The target is a CMP/dCMP-type deaminase domain-containing protein: MIYMNQEIKEKLMRLAMKEAAKATKRGNPPFGAVLTDMDGNLIAKDYNTTNSKTDPTAHAQMNLIRQVTKKLKSQNLSDYCLVSNAQDCSMCFDAAIKANIKNFIFGYAEDHTLTPKITVFEMNERCEQKANIETGILKEECQKQIEEARKIVK

The starting antibody Fv, with its heavy chain (HC) and light chain (LC) each numbered sequentially: VH: EVQLVQSGAEVKKPGESLKISCKGSGYSFTNYQIGWVRQMPGKGLEWMGIINPYAGRTRYSPSFQGQVTISADKSITTAYLQWSSLKASDTAMYYCARFAYFYDEKNTMLWGQGTLVTVSS VL: DIVMTQTPLSSPVTLGQPASISCRSSQSLEGIIRGSALSWLQQRPGQPPRLLIYEASKRASGVPDRFSGSGAGTDFTLKISRVEAEDVGVYYCMQSKGYPITFGGGTKVEIK

Predicted starting complex, target first:
């Protein structure tokens, strides 16, 4: 259960957007993420490094999960919430589910940024235990950030 | 002005109930957690527990689990510490403190002035 | 529970001289994205505690620069470079890495 008010969710999304800006500055796709506990305490943050590491799996969410599981020495992240400026791709959502993450907050959740076009909503429908997915936190700001960055980084 | 104002001193007998308060003002109450700290006469600080006042979610120190109830009423920006049956050993100063979430670069921890609770026959 | 061990219990100091307070934790206080989850509090006589230092070495707003914190992992130090009369009180270290939050036993700083 997410125990955060709207103002806390928006502040966390701005941190995810700040990570996305780091990705863009370093020539990567404009995606960032933060991990919090269910009250909104920040646990970790990371950004996309696919171009800089020549690694198609080095998405913000993948980097974040690897960072946190390594530091906590635990594969179980069930007590945390994943906040991303864009909808997770199918790889990232599945990785989060494997880490037992059950709570997701997205900024701009349109599917045209996804490759392949497999939405977290379609995947969640198929899950035995459904994740809690919230969208639209700073949606317009996240959309603008992604669109402007895509003019620079492919 | 950002402040935490606690209710006044209490003199009680063993077995009586008590609820003391901590009113936050000058800030968005549900953006911070409120913790309670006991200080027995001449002794150090002991963390009793903490509440997320937006959701009412609490965490207690094992030493205080089942001994006290922490609650909040966000409509009047007030947190509470409550005993159902006081003991003489509950005689102490009680502080509330505001803990910042880490989404700003600065720590804005803030303490109430304290509530002295005296429990004696 | 993370046990916090603080020394000395009492630190009588001549005005203008330095004071040094040690805090040791039973577990590492290092976080993933934050500095050490270690704070120092000051409690003047008859007053509530006041935050001096957070993240082991960062001074809170309004805290004079004669107060400095250092350390990492399990060993931390608070130093007062030149003790003034207003520094009399009890100093506590506090860890916020894990629940329950725990404090050191306190160090009384007094003028001799």
């Amino acid at each position: 259960m997410i125990y955060m008010n709207q103002e806390i969710k928006e502040k966390l999304m701005r941190l995810a957007m700040k990570e996305a800006a780091k990705a863009t500055k370093r020539g990567n796709p404009p995606f960032g993420a933060v991990l919090t506990d269910m009250d909104g305490n920040l646990i970790a943050k990371d950004y996309n490094t696919t171009n800089s590491k020549t690694d198609p799996t080095a998405h913000a969410q993948m980097n974040l999960i690897r960072q946190v599981t390594k530091k906590l020495k635990s594969q179980n992240l069930s007590d945390y919430c994943l906040v991303s400026n864009a909808q997770d791709c199918s790889m990232c959502f599945d990785a989060a589910i494997k880490a037992n993450i059950k709570n997701f907050i997205f900024g701009y959740a349109e599917d045209h940024t996804l490759t392949p076009k497999i939405t977290v909503f379609e995947m969640n429908e198929r899950c035995e235990q459904k994740a809690n997915i919230e969208t639209g936190i700073l949606k317009e700001e996240c959309q603008k950030q992604i669109e402007e960055a895509r003019k620079i980084v492919k | 002005e950002v402040q935490l104002v606690q209710s006044g001193a209490e003199v009680k007998k063993p077995g009586e109930s008590l609820k003391i308060s901590c009113k936050g003002s000058g800030y968005s109450f549900t953006n911070y957690q409120i913790g309670w700290v006991r200080q027995m006469p001449g002794k150090g600080l002991e963390w009793m527990g903490i509440i997320n006042p937006y959701a009412g979610r609490t965490r207690y120190s094992p030493s205080f689990q089942g001994q006290v109830t922490i609650s909040a009423d966000k409509s009047i920006t007030t947190a509470y510490l409550q005993w159902s049956s006081l003991k003489a050993s509950d005689t102490a100063m009680y502080y509330c403190a505001r803990f910042a979430y880490f989404y700003d670069e600065k720590n804005t921890m803030l303490w109430g002035q304290g509530t002295l609770v005296t429990v004696s026959s | 529970d993370i046990v916090m061990t603080q020394t000395p219990l009492s630190s009588p100091v001549t005005l203008g001289q330095p004071a040094s307070i040690s805090c040791r934790s039973s577990q590492s206080l290092e976080g993933i994205i934050r500095g050490s989850a270690l704070s120092w509090l000051q409690q003047r006589p008859g007053q509530p505690p006041r935050l001096l230092i957070y993240e082991a070495s960062k001074r809170a707003s309004g805290v004079p620069d004669r107060f400095s914190g250092s350390g990492a992992g399990t060993d931390f130090t608070l130093k007062i470079s030149r003790v003034e009369a207003e520094d009399v009180g009890v100093y506590y270290c506090m860890q916020s890495k894990g629940y329950p939050i725990t404090f050191g036993g306190g160090t009384k700083v007094e003028i001799k």

All structures and effects on binding described here come from computational prediction, not from laboratory measurement.

Is the HC M109L variant predicted to bind better than, worse than or the same as the starting design?

Better. Neither methionine nor leucine at this CDR-H3 position keeps a steady contact with the target, so the contacts do not explain the gain. The variant becomes the running best.

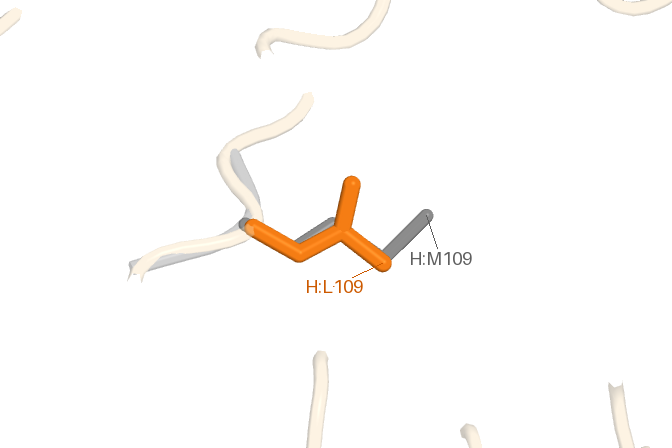
HC M109L, with the old side chain in gray and the new in orange; target residues, blue in close-ups, are too distant to be drawn here. Dashes in these pictures mark polar contacts in a single prediction; only those that persist from model to model count as bonds in the text.

Does HC F102K/K106E with LC R34G leave predicted binding intact?

Yes, and it improves it greatly. In CDR-H3, HC Phe102 rested against target Lys11. HC Lys102 instead lies against target Asn41 and uses its backbone to hydrogen-bond to that residue and to the backbone of target Leu42. HC Tyr103 also reaches target Leu12. HC 106 and LC 34 make no lasting contact before or after. The loop may be better seated, though no single replacement can take the credit. All three are carried forward.

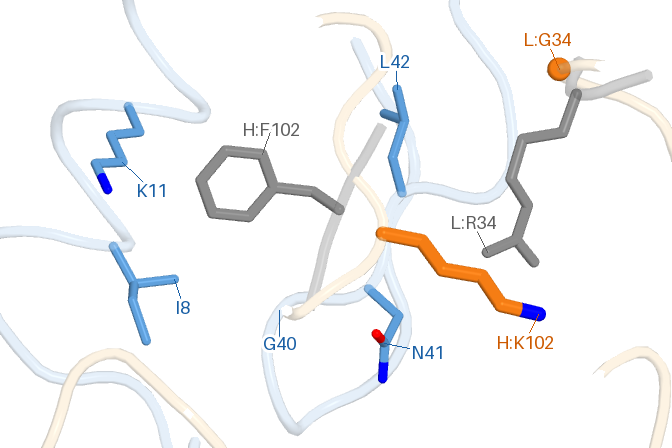
HC F102K and LC R34G, with target Ile8, Lys11, Gly40, Asn41 and Leu42.

Does HC Y54F/Y103F with LC I32F reduce modelled binding?

Yes, it reduces it. HC Phe54 keeps the tyrosine's contacts with target Tyr3, Met4 and Asn5, and HC Phe103 adds target Ile8, Leu15 and Gly40. LC Phe32 trades target Gln67 for Ile43. The backbone bond between HC Lys102 and target Leu42 disappears. Broader nonpolar contact evidently does not guarantee improvement, and the running best stands.

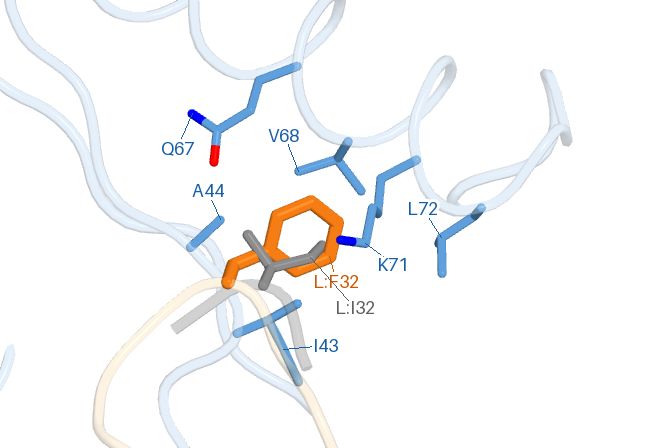
LC I32F, with target Ile43, Ala44, Gln67, Val68, Lys71 and Leu72.

Would HC Y101N/K102R with LC I32V be expected to make a better or a worse binder?

A much worse binder, by prediction. HC Tyr101 lay against target Ile8, Asp39 and Asn41, whereas asparagine only grazes the last of these. HC Arg102 touches target Leu42 but lacks the lysine's backbone hydrogen bonds, and CDR-H1 loses contacts with target Asn5 and Glu7. LC Val32 keeps the isoleucine's partners and adds target Ile43, so the HC replacements seem the likelier cause.

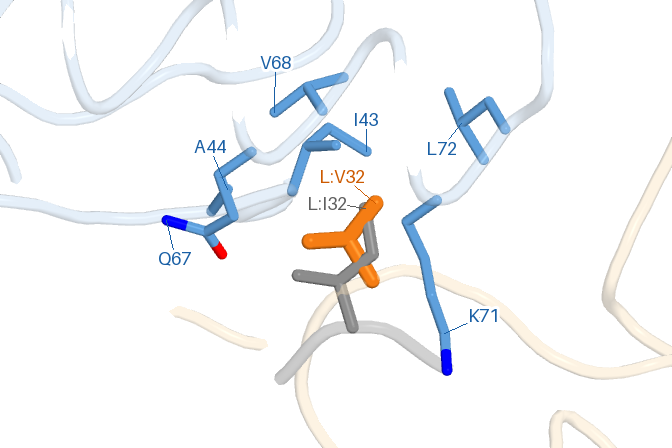
LC I32V, with target Ile43, Ala44, Gln67, Val68, Lys71 and Leu72.

Which label fits the computed effect of HC Y101P: beneficial, detrimental or neutral?

Strongly detrimental. Proline gives up target Ile8 and Asp39 and scarcely reaches Asn41, while HC Asn31 stops leaning on target Glu7. The tyrosine spans a target helix and a neighbouring loop, a gap that proline is probably too compact to bridge.

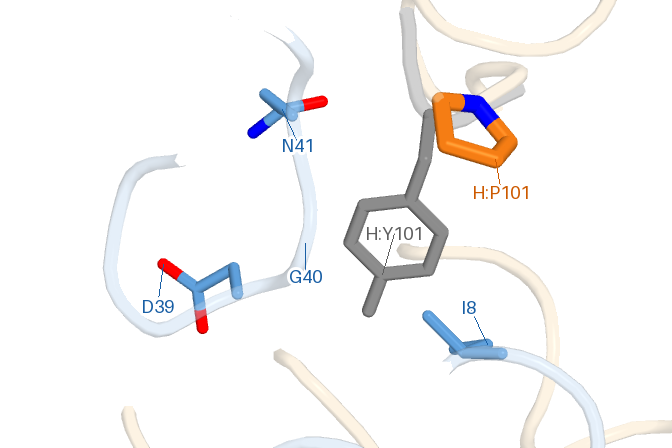
HC Y101P, with target Ile8, Asp39, Gly40 and Asn41.

What does HC Y54D do to predicted binding?

It weakens it sharply. In CDR-H2, HC Tyr54 lies along target Tyr3, Met4 and Asn5, and aspartate retains only a faint touch on the last. A short, charged side chain appears to be a poor substitute for a broad ring against this N-terminal stretch.

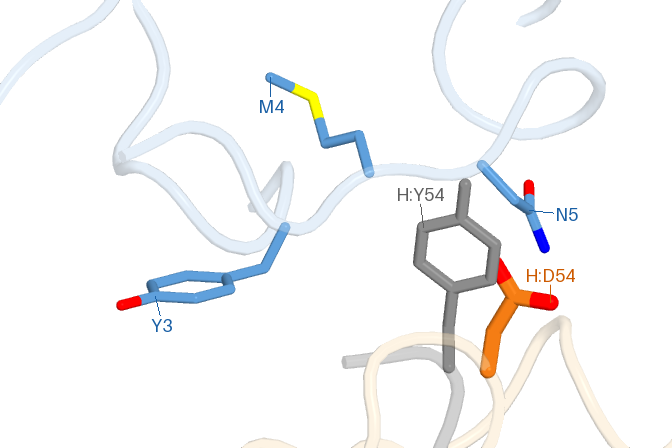
HC Y54D, with target Tyr3, Met4 and Asn5.

Is HC Y101F modelled as better than, worse than or the same as the running best?

Worse. Phenylalanine meets target Ile8, Asp39 and Asn41 just as tyrosine does, so the contacts do not account for the drop. The hydroxyl may suit the polar surroundings of the target loop. The loss is milder than with proline, suggesting that the ring does part of the work.

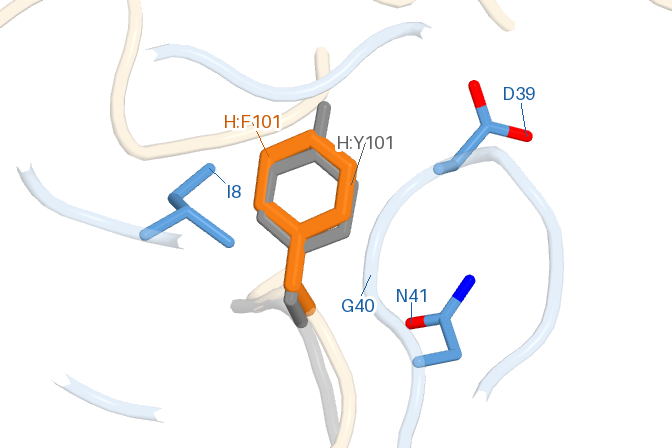
HC Y101F, with target Ile8, Asp39, Gly40 and Asn41.

Does HC Y101N on its own leave computed binding intact?

No, it impairs it severely. Asparagine loses target Ile8 and Asp39 and merely brushes Asn41. Backbone hydrogen bonds from HC Thr30 to target Asn5 and from HC Lys102 to target Asn41 also go, although HC Tyr103 picks up target Ile8. Polarity without the ring seems insufficient, and this replacement alone could explain the earlier step that included it.

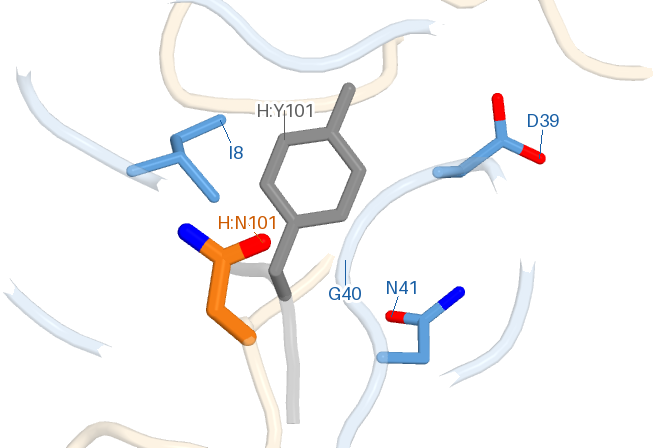
HC Y101N, with target Ile8, Asp39, Gly40 and Asn41.

Does HC K102F/L109P with LC G31L reduce predicted binding?

No, it holds at about the same level. HC Phe102 leaves target Asn41 and Leu42 for the helix bearing Lys11, Leu12 and Leu15, where HC Tyr103 loses its hold. HC Glu105 gains a salt bridge to target Lys11, and LC Ile33 a backbone bond to target Ile43. Neither HC Pro109 nor LC Leu31 steadily touches the target. Gains and losses may cancel, and these replacements are not kept.

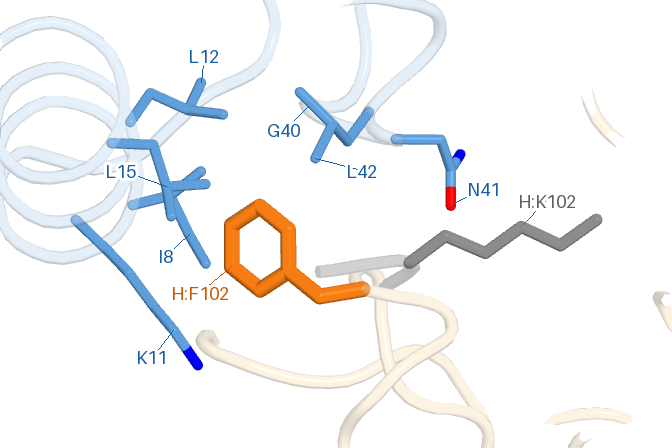
HC K102F, with target Ile8, Lys11, Leu12, Leu15, Asn41 and Leu42.

Is HC N31V/E105D with LC I33T expected to give a better or a worse binder?

A far worse one, in the model. In CDR-H1, HC Val31 touches target Glu7 and Ile8 but cannot make the asparagine's hydrogen bonds to target Asn5 and Glu7. In CDR-L1, the smaller LC Thr33 keeps target Ala44 and Lys45 but loses Leu42 and Ile43. HC 105 has no stable contact either way. New hydrogen bonds, including HC Ser28 to target Glu7, apparently fail to compensate, and the individual effects cannot be separated here.

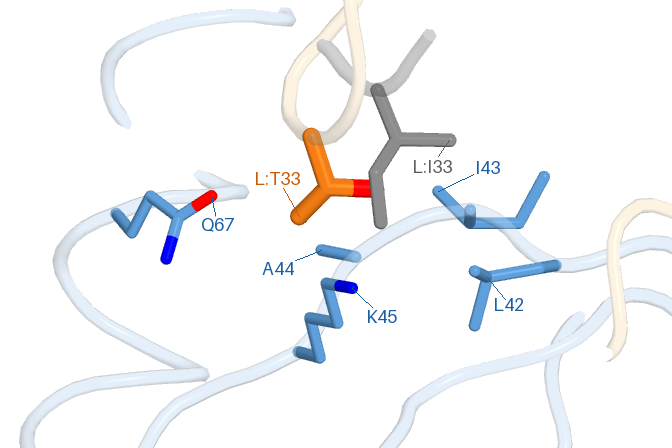
LC I33T, with target Leu42, Ile43, Ala44, Lys45 and Gln67.

Is the predicted effect of HC A55I beneficial, detrimental or neutral?

Highly detrimental. Both alanine and isoleucine sit against target Tyr3, but over in CDR-H3, HC Lys102 loses its contacts with target Asn41 and Leu42. One reading is that a bulky, branched side chain in CDR-H2 shifts how the whole antibody sits.

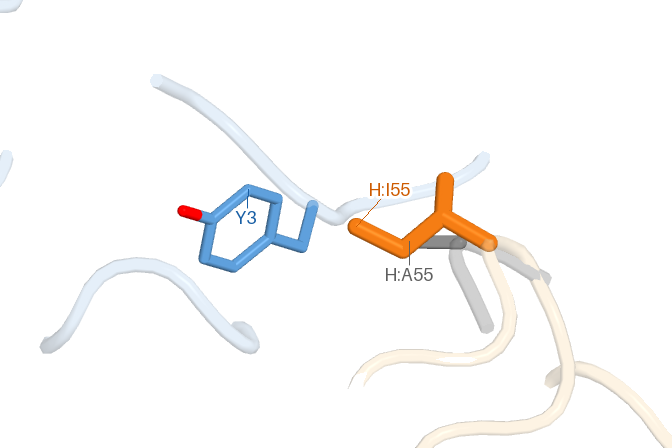
HC A55I, with target Tyr3.

What does LC I32S do to modelled binding?

It weakens it greatly. LC Ile32 nestles between target Ala44, on a strand, and the helix carrying Gln67, Val68, Lys71 and Leu72. Serine holds none of them, probably because it is too small and polar for this largely hydrophobic patch. The backbone bond from HC Lys102 to target Leu42 is also lost, and a new salt bridge from HC Arg59 to target Asp37 does not rescue the design.

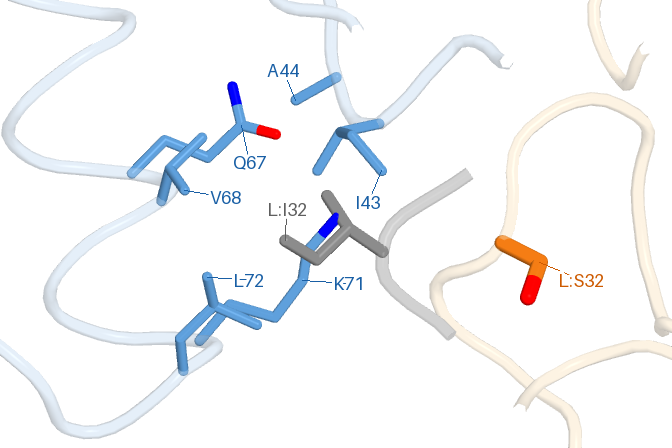
LC I32S, with target Ile43, Ala44, Gln67, Val68, Lys71 and Leu72.

Is HC E105I predicted to be better than, worse than or the same as the running best?

Worse. Neither side chain has a persistent target partner, so the contacts offer no direct explanation. Target Lys18 is nearby, and glutamate may provide a loose electrostatic attraction that isoleucine cannot.

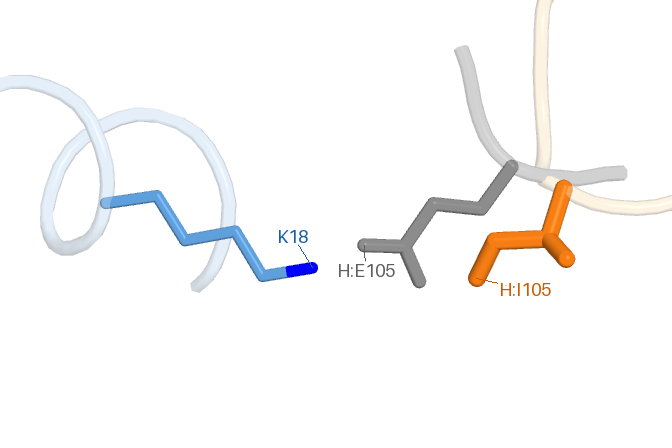
HC E105I, with target Lys18.

Does HC Y54L leave expected binding intact?

No, it impairs it badly. Leucine still touches target Tyr3, Met4 and Asn5, but HC Thr30 loses its backbone bond to target Asn5, and HC Lys102 no longer rests against target Asn41. Together with the aspartate result, this suggests that the site needs the shape of the flat ring, which hydrophobicity alone does not supply.

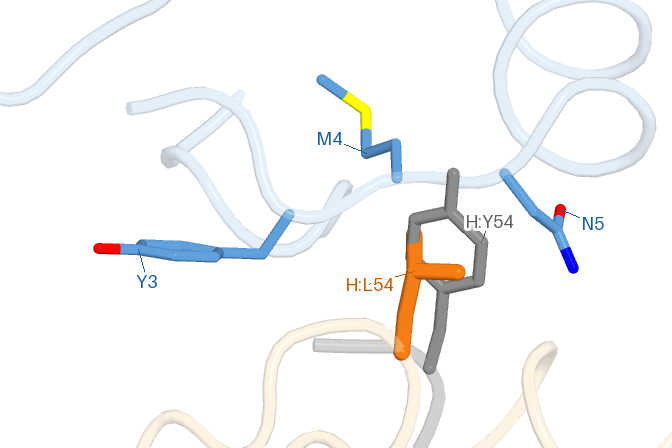
HC Y54L, with target Tyr3, Met4 and Asn5.

Does HC N31T reduce computed binding?

Yes, it reduces it. Like valine earlier, threonine lies against target Glu7 and Ile8 without the asparagine's hydrogen bonds to Asn5 and Glu7. HC Ser28 bonds to target Glu7 instead, and HC Lys102 loses its backbone link to target Leu42. The asparagine amide, able to donate and accept hydrogen bonds, probably has a reach that threonine's hydroxyl lacks.

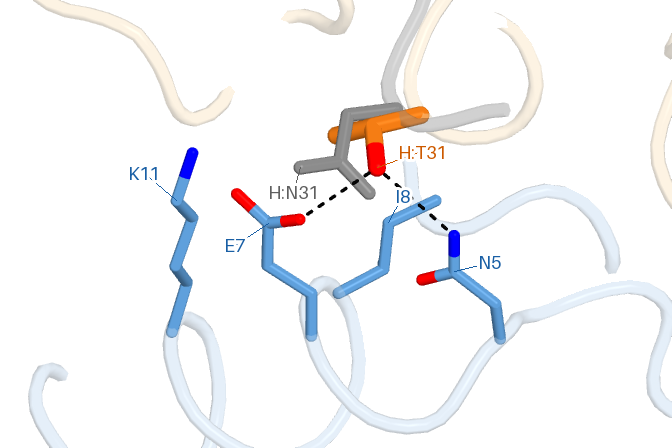
HC N31T, with target Asn5, Glu7, Ile8 and Lys11.

Would LC G31L alone turn the running best into a better or a worse binder?

A better binder, by prediction. The glycine only skimmed target Lys71, and leucine has no steady partner, so the effect looks indirect. LC Ile33 gains a backbone-to-backbone hydrogen bond with target Ile43, and HC Tyr103 reaches target Ile8, while LC Ile32 releases target Ala44 and Val68. Replacing a flexible glycine may settle CDR-L1 against the target strand; the same bond appeared in the earlier, neutral step containing this replacement. LC Leu31 joins the running best.

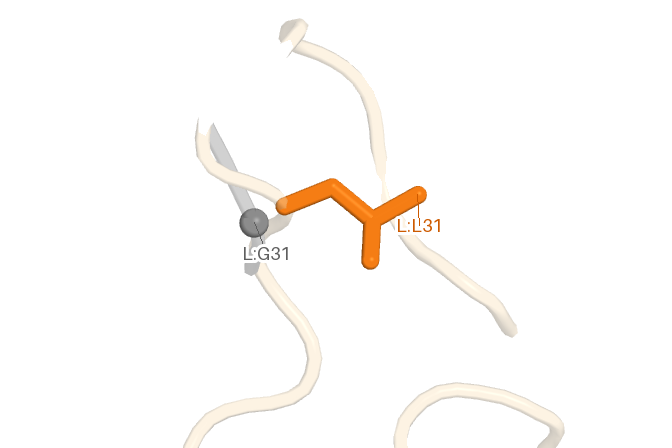
LC G31L, with no target residue near enough to be drawn.

Which label fits HC S28Y/R59Y with LC I32W in the prediction: beneficial, detrimental or neutral?

Strongly detrimental. HC Tyr28, like the serine, hardly reaches target Glu7. HC Tyr59 turns a marginal contact with target Asp39 into packing and a hydrogen bond. LC Trp32 keeps target Lys71 and Leu72 and adds Ile43, but LC Ile33 loses its backbone bond to that residue. The large indole may push the loop out of place, though this step does not isolate it. None of these replacements is kept.

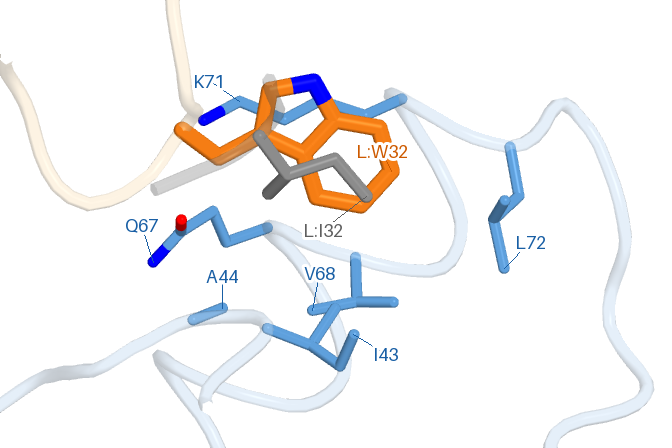
LC I32W, with target Ile43, Ala44, Gln67, Val68, Lys71 and Leu72.

Which design comes out best overall?

It carries HC F102K/K106E/M109L and LC G31L/R34G, has a confidently modelled interface, and is predicted to bind far better than the start: VH: EVQLVQSGAEVKKPGESLKISCKGSGYSFTNYQIGWVRQMPGKGLEWMGIINPYAGRTRYSPSFQGQVTISADKSITTAYLQWSSLKASDTAMYYCARFAYKYDEENTLLWGQGTLVTVSS VL: DIVMTQTPLSSPVTLGQPASISCRSSQSLELIIGGSALSWLQQRPGQPPRLLIYEASKRASGVPDRFSGSGAGTDFTLKISRVEAEDVGVYYCMQSKGYPITFGGGTKVEIK

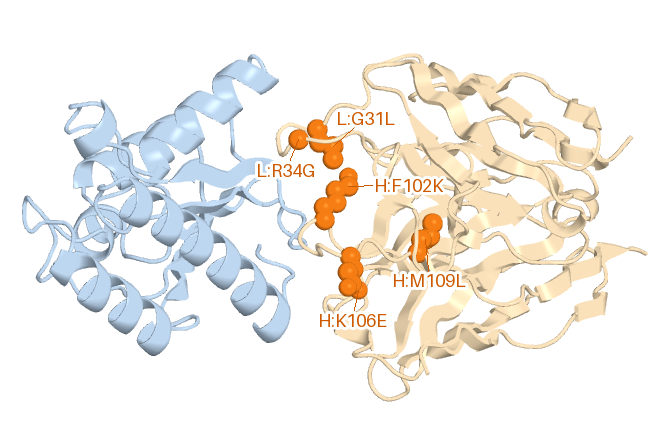
The final complex, with the target in pale blue, the binder in pale orange and the side chains that differ from the start as orange spheres.

What does this target want from a binder?

Near the target's N-terminus, the predictions favor asparagine at HC 31 for hydrogen bonds to target Asn5 and Glu7, tyrosine at HC 54 along target Tyr3 to Asn5, and a small alanine at HC 55. HC Asn52 and Arg57, never varied, hold target Asp39.

In CDR-H3 they favor tyrosine at HC 101, hydroxyl included, spanning target Ile8 and Asp39. The best design also has the backbone of HC Lys102 bonded to target Asn41, HC Tyr103 against target Ile8, Lys11 and Leu12, and the acidic HC Glu105 paired with target Lys18. In CDR-L1 they favor hydrophobic isoleucines, at LC 32 against target Lys71 and Leu72 and at LC 33 along target Leu42 to Lys45, with leucine in place of glycine at LC 31.

The predictions argue against removing the rings at HC 54 and 101, adding bulk at HC 55, losing the amide at HC 31 or the charge at HC 105, and making LC 32 small and polar. Aromatic residues at LC 32 and threonine at LC 33 also fare poorly, though they appear only alongside other replacements.